# Minibinder variants against a RelE/ParE family toxin

The target is a type II toxin-antitoxin system RelE/ParE family toxin from Pseudomonadota.

Target sequence: MSWEVSFEAPAQAEIAEAFDWYEQRSYGLGGDFLRVIAAAAEHLERNPEAFPAARGRFRRILLRRFPYALHFELLNGQRVSVLACLHHRRDPARWPGN

Starting minibinder sequence: SADEHRREFLRKLKQFAKGALEHAQHEAKDSKHKELKALIRRMEDLLKAIEENEQSLARLQELEGEFLAAAFKFEAVYAKA

Co-folded model of the target and the binder:
Amino acid sequence: MSWEVSFEAPAQAEIAEAFDWYEQRSYGLGGDFLRVIAAAAEHLERNPEAFPAARGRFRRILLRRFPYALHFELLNGQRVSVLACLHHRRDPARWPGN
Amino acid sequence: SADEHRREFLRKLKQFAKGALEHAQHEAKDSKHKELKALIRRMEDLLKAIEENEQSLARLQELEGEFLAAAFKFEAVYAKA
């Protein structure tokens, strides 16, 4: 049985911004970033409970290759709500639950 | 202001959508994979919808979500191809 993963509007905007930043650095790097996020989302579909809650009910998964994390919570009905995609060194105060 | 926020959001969204679409088109340029082609067409349609709804932040936010879902699916399918 799999979990349904959805990205909330703040996370969507943060992903789009990061894509543009990476693509400006090197052609194709933005696509690599999206691919790593897609792989992380697939992991969350299978086993989001493998990532323990750290601040209240908020959990995070670190992305491969990129210094970003997806911040998410588990909702009723086996749903994962991804609330943010944040650079892990830039602004911890913006993390969900702060 | 709200109008400045909408214009900034629109600018960033269009830049992202165009870049992601161009990336997908390049990756699948010589592909006969039907699902990849359908996802590219979906992204093309969504970019057109973004350009047709520039005055509505709520619609733009909705379209961003739909575009991102298509782009994630493209990357997932492409990685398996």
């Amino acid at each position: 049985m799999s979990w349904e993963v959805s990205f909330e509007a703040p996370a969507q905007a943060e992903i789009a911004e990061a894509f543009d930043w990476y693509e400006q650095r090197s052609y194709g790097l933005g696509g690599d970033f999206l691919r790593v996020i897609a792989a992380a989302a697939e992991h969350l579909e299978r086993n989001p409970e493998a990532f323990p809650a750290a601040r209240g009910r908020f959990r995070r998964i670190l992305l491969r290759r990129f210094p970003y994390a997806l911040h998410f919570e588990l909702l009723n009905g086996q749903r994962v709500s991804v609330l943010a995609c944040l650079h892990h060194r830039r602004d911890p105060a913006r993390w969900p639950g702060n | 202001s709200a109008d400045e926020h909408r214009r900034e959001f629109l600018r960033k969204l269009k830049q992202f959508a165009k870049g992601a679409l161009e990336h997908a088109q390049h990756e699948a340029k010589d592909s006969k994979h039907k699902e990849l082609k359908a996802l590219i067409r979906r992204m093309e349609d969504l970019l057109k919808a973004i350009e047709e709804n520039e005055q509505s932040l709520a619609r733009l936010q909705e379209l961003e979500g739909e575009f991102l879902a298509a782009a994630f699916k493209f990357e997932a399918v492409y990685a398996k191809a």

All structures and outcomes here are computed predictions that have not been tested experimentally.

## Trial 1: H23V

Compared with the starting design, does the H23V version bind the target better? Yes, predicted binding improves.

In the binder's first helix, H23 rests against target G31, whereas valine meets target Y27. Elsewhere, binder E27 gains a salt bridge to target R35, and binder E75 and A79 pack against target G31 and R35, respectively. A backbone hydrogen bond between binder F16 and target D20 is lost. The smaller, nonpolar side chain may let the helices settle more snugly. This variant becomes the parent, the design on which further mutations are made.

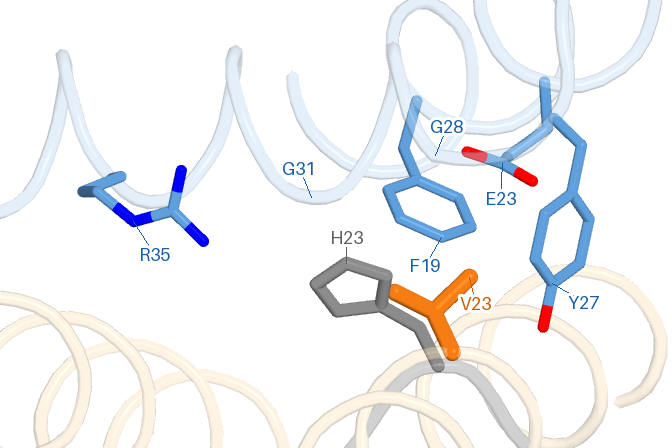
H23V is shown with the old side chain in gray, the new one in orange, and target F19, E23, Y27, G28, G31 and R35 in blue. These views use one predicted model apiece and draw its polar contacts as dashes; only those that persist from model to model count as bonds in the text.

## Trial 2: E75G

What is the verdict on E75G? It is predicted to be strongly detrimental.

In the parent's third helix, E75 lies against target G31, L34 and R35 and forms a salt bridge with that arginine. Glycine only grazes R35, and binder A79 loses its contact there too. Removing both charge and packing probably explains the drop, and glycine may also loosen the helix.

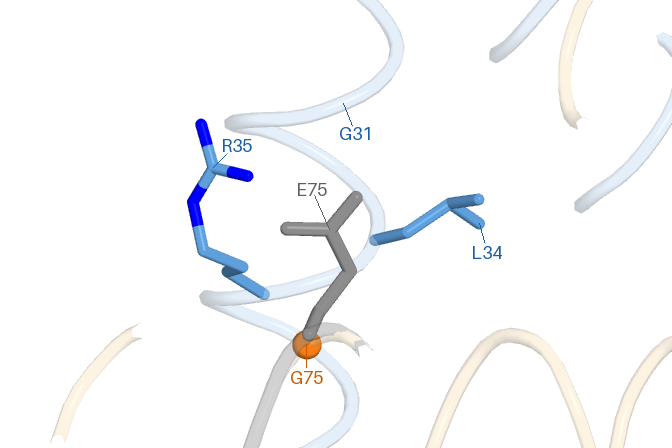
E75G is shown with target G31, L34 and R35.

## Trial 3: F16L

Can F16L be regarded as beneficial for engaging the target? No, it is computed to be highly detrimental.

F16, in the binder's first helix, sits against target A16 and F19. Leucine is also hydrophobic, but lacks the broad aromatic face that seems to suit this patch. The variant cannot be placed reliably on the target, so its contacts are unknown.

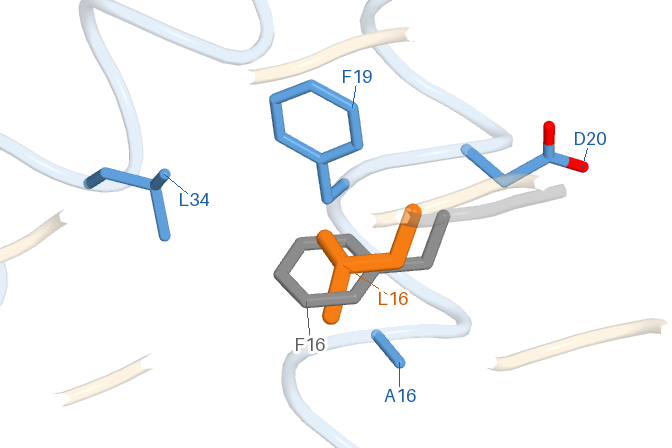
F16L is shown with target A16, F19, D20 and L34.

## Trial 4: E75L

Does the E75L version improve on the parent's binding? No, predicted binding declines sharply.

Leucine could in principle replace the glutamate's packing against target G31, L34 and R35, but not its salt bridge, and no dependable bound arrangement emerges. Together with E75G, this suggests that the position needs its negative charge as well as bulk.

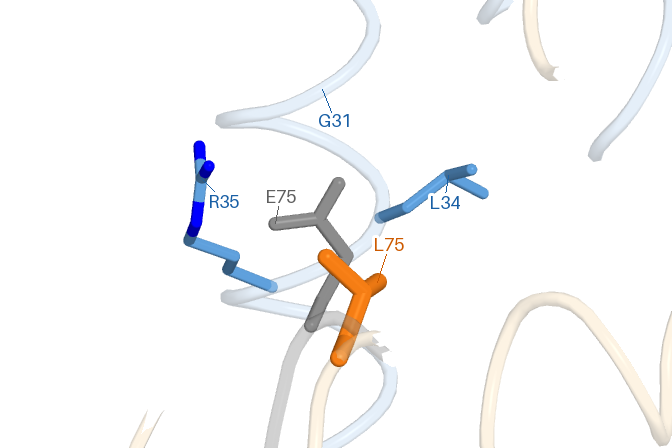
E75L appears beside target G31, L34 and R35.

## Trial 5: L68P

What is the verdict on L68P? It is severely detrimental in the prediction.

L68, in the binder's third helix, nestles against target Q12 and I15. Proline has less nonpolar reach and cannot donate a helical backbone hydrogen bond, so it may damage both the contact and the helix. How this variant would sit on the target is uncertain.

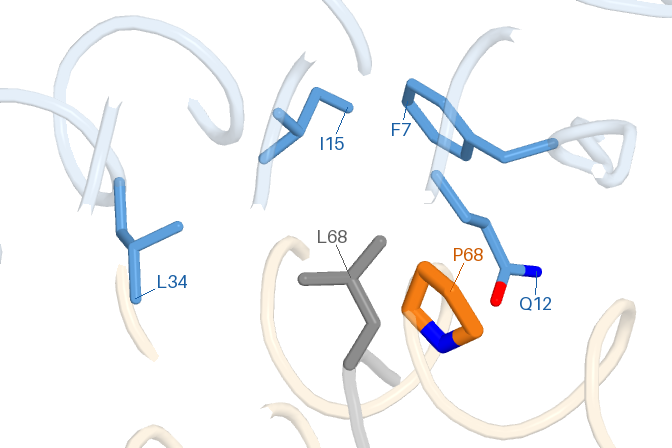
L68P is shown with target F7, Q12, I15 and L34.

## Trial 6: H26F

Can H26F be considered helpful for engaging the target? No, it is predicted to be detrimental.

Histidine and phenylalanine at this first-helix position both lean on target Y27, so the contacts do not explain the decline. The parent keeps H26.

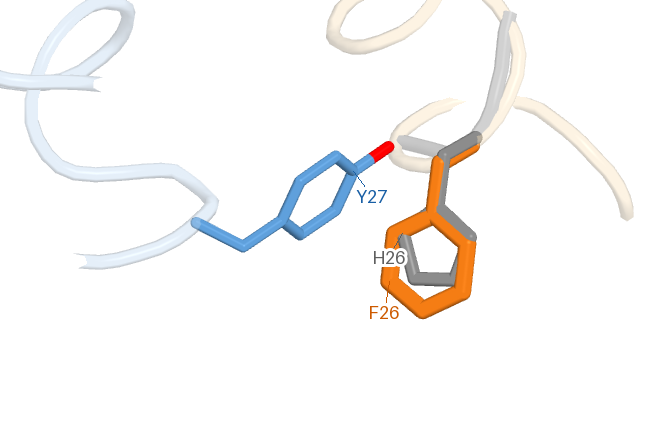
H26F appears beside target Y27.

## Trial 7: G65Y

Compared with the parent, does G65Y improve binding? No, modelled binding falls steeply.

G65, in the binder's third helix, only brushes target Q12. Tyrosine makes fuller contact there, but binder L68 loses its packing against target I15, and binder V23 its packing against target Y27. The large ring may prop the binder away from the surface, disturbing both contacting helices.

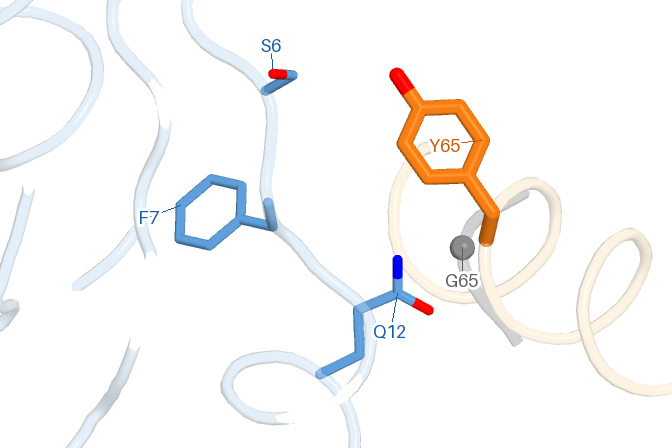
G65Y is shown with target S6, F7 and Q12.

## Trial 8: F16M

What is the verdict on F16M? It is expected to be strongly detrimental.

The parent's ring covers target A16 and F19, while the methionine variant has no trustworthy placement. With both leucine and flexible methionine faring badly, hydrophobicity alone appears insufficient, and the ring's size or flat shape probably matters.

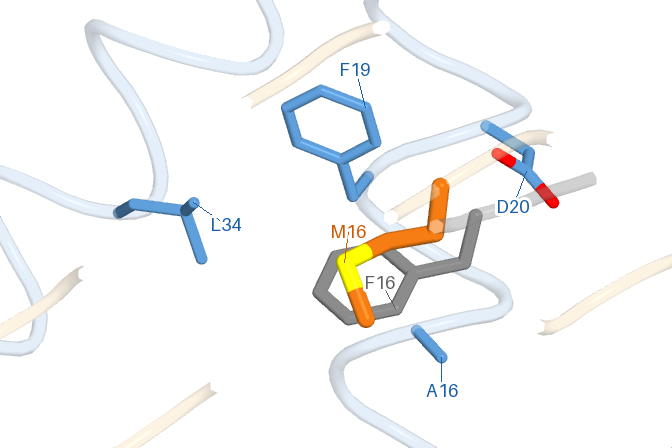
F16M appears with target A16, F19, D20 and L34.

## Trial 9: E22F

Can E22F be regarded as beneficial for target engagement? No, it is predicted to be very detrimental.

E22, in the binder's first helix, hardly reaches target Y27. Phenylalanine does pack against that ring, so the contacts alone do not account for the large decline. The site may prefer a polar side chain to a bulky hydrophobic one.

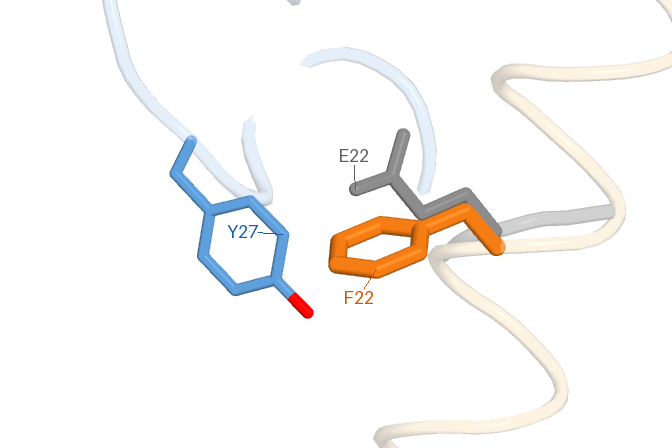
E22F is shown beside target Y27.

## Trial 10: L68Y

Does the L68Y version bind better than the parent? No, computed binding is far weaker.

Leucine fits against target Q12 and I15, but with tyrosine the complex is too uncertain to interpret. A larger, rigid ring with a polar tip may not fit the space that leucine fills.

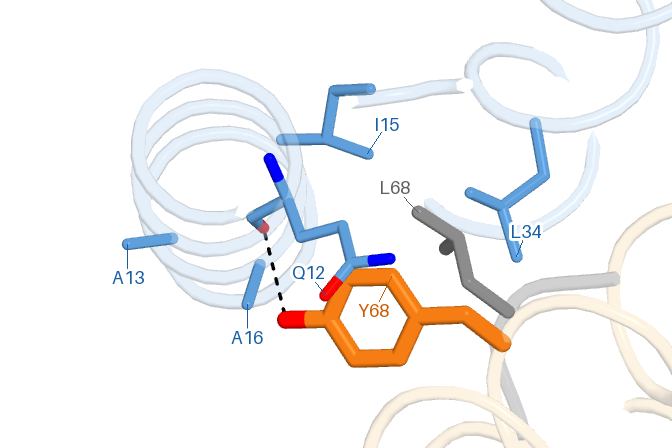
L68Y is shown with target Q12, A13, I15, A16 and L34.

## Trial 11: E22D

What is the verdict on E22D? It is predicted to be beneficial.

Where glutamate only skims target Y27, aspartate forms hydrogen bonds with it, including through the backbone. The charge is unchanged, so the shorter side chain probably positions its polar group better. Set beside E22F, this suggests that hydrogen bonding serves the site better than added bulk. The new parent carries E22D/H23V.

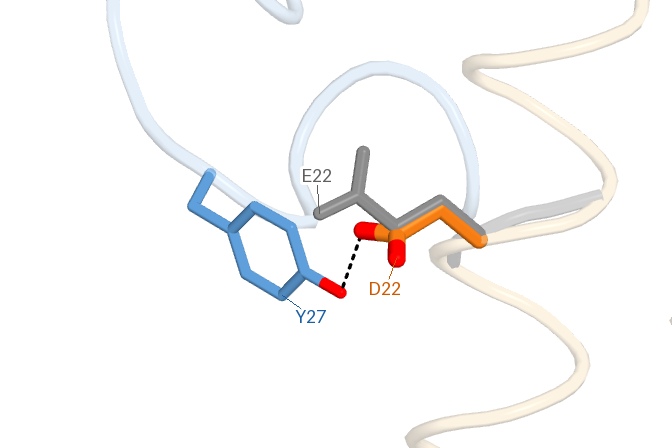
E22D appears beside target Y27.

## Trial 12: L68Q

Can L68Q be counted as beneficial for engaging the target? No, it is modelled as highly detrimental.

Glutamine keeps contact with target Q12 and hydrogen bonds to its backbone, but gives up leucine's packing against target I15. Binder F16 gains contact with target L34, while the backbone hydrogen bond between binder D22 and target Y27 disappears. A polar bond appears to be a poor substitute for leucine's hydrophobic fit.

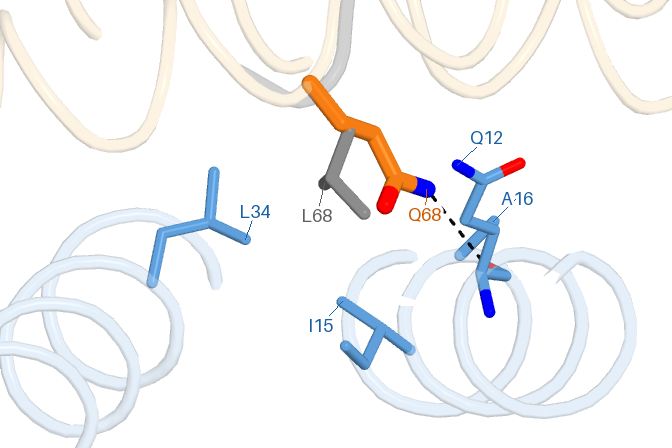
L68Q is shown with target Q12, I15, A16 and L34.

## Trial 13: Q15H

Relative to the parent, does Q15H improve binding? No, predicted binding is on a par.

Q15, in the binder's first helix, lies against target D20. Histidine keeps that contact and adds a hydrogen bond, perhaps one too exposed to water to contribute much. The mutation is not carried forward.

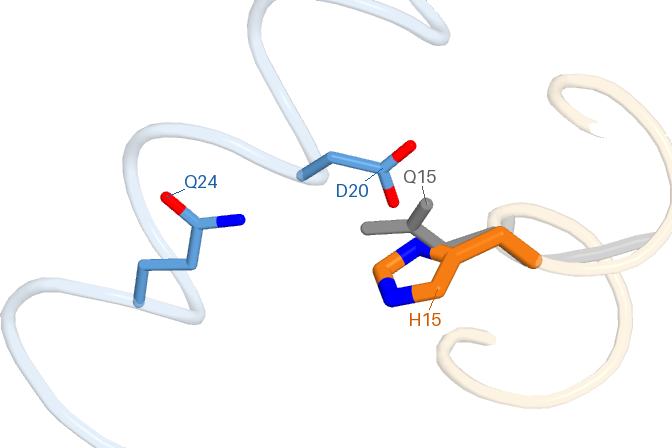
Q15H appears with target D20 and Q24.

## Trial 14: E64R

What is the verdict on E64R? It is computed to be beneficial.

E64, in the binder's third helix, simply rests on target Q12. Arginine keeps that contact, extends to target A13, and hydrogen bonds to Q12 and the backbone of target A9. Binder G65 also gains a backbone hydrogen bond with Q12. Arginine's reach and its hydrogen bond donors, which glutamate's side chain lacks, probably explain the gain. The parent is now E22D/H23V/E64R.

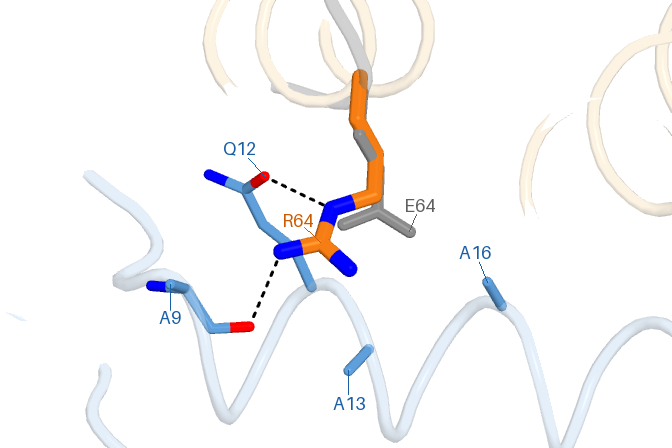
E64R is shown with target A9, Q12, A13 and A16.

## Trial 15: A76E

Can A76E be regarded as beneficial for engaging the target? No, it is predicted to be inconsequential.

A76, in the binder's third helix, makes only glancing contact with target A38 and E42. Glutamate packs against E42 but brings negative charges together, and the effects may cancel. The parent keeps alanine.

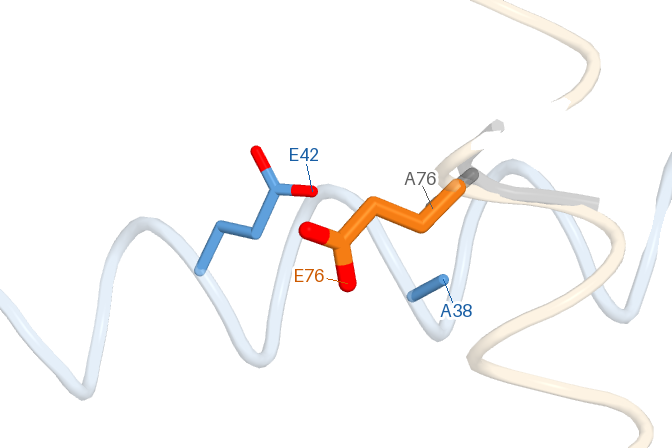
A76E appears with target A38 and E42.

## Trial 16: L68Y

With D22 and R64 in the parent, does L68Y improve binding? No, predicted binding again declines sharply.

This time tyrosine contacts target Q12 and I15, as leucine does. However, binder R64 loses its hydrogen bond to the backbone of target A9 and its packing against target Q12 and A13. The ring seems to be accommodated at the expense of its neighbor one helical turn away.

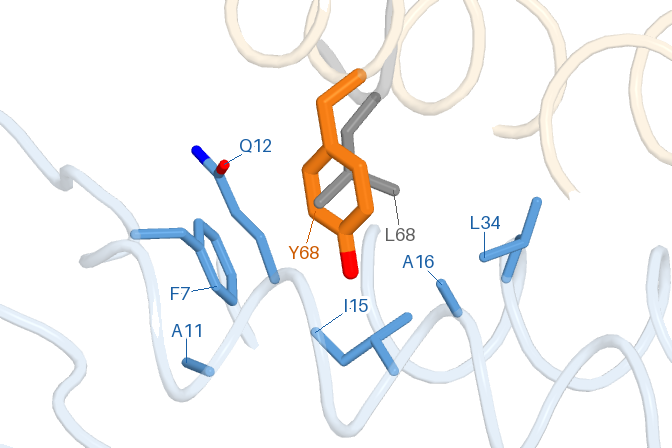
L68Y is shown with target F7, A11, Q12, I15, A16 and L34.

## Which design ranks best overall?

The best is E22D/H23V/E64R. It is predicted to bind far better than the starting design, and its interface is modelled with confidence.

Final sequence: SADEHRREFLRKLKQFAKGALDVAQHEAKDSKHKELKALIRRMEDLLKAIEENEQSLARLQELRGEFLAAAFKFEAVYAKA

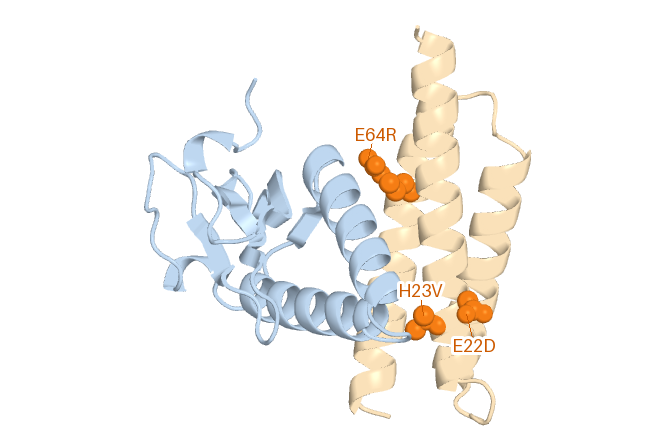
The whole final complex is shown with the target in pale blue, the binder in pale orange, and the side chains changed by E22D/H23V/E64R as orange spheres.

## What does this target want from a binder?

The predictions favor a closely fitted hydrophobic center, with binder F16 on target A16 and F19, and binder L68 on target Q12 and I15. Binder A20 also contacts target F19, and binder F72 covers target F7, I15 and I37, though no trial tests either.

Around target Y27, they favor a short, hydrogen-bonding aspartate at binder position 22, a compact valine at 23, and histidine over phenylalanine at 26. Near target A9, Q12 and A13, they favor a long hydrogen bond donor such as arginine at binder position 64, with little bulk at 65. Target R35 calls for an acidic partner, supplied by binder E75 and joined by binder E27. Binder positions 15 and 76 tolerate the mutations tried.

The predictions argue against removing the binder's ring at 16 or its acid at 75, placing bulky aromatics at 22, 65 or 68, and putting proline or glutamine at 68. An added contact is no guarantee of better predicted binding, especially when it costs contacts elsewhere.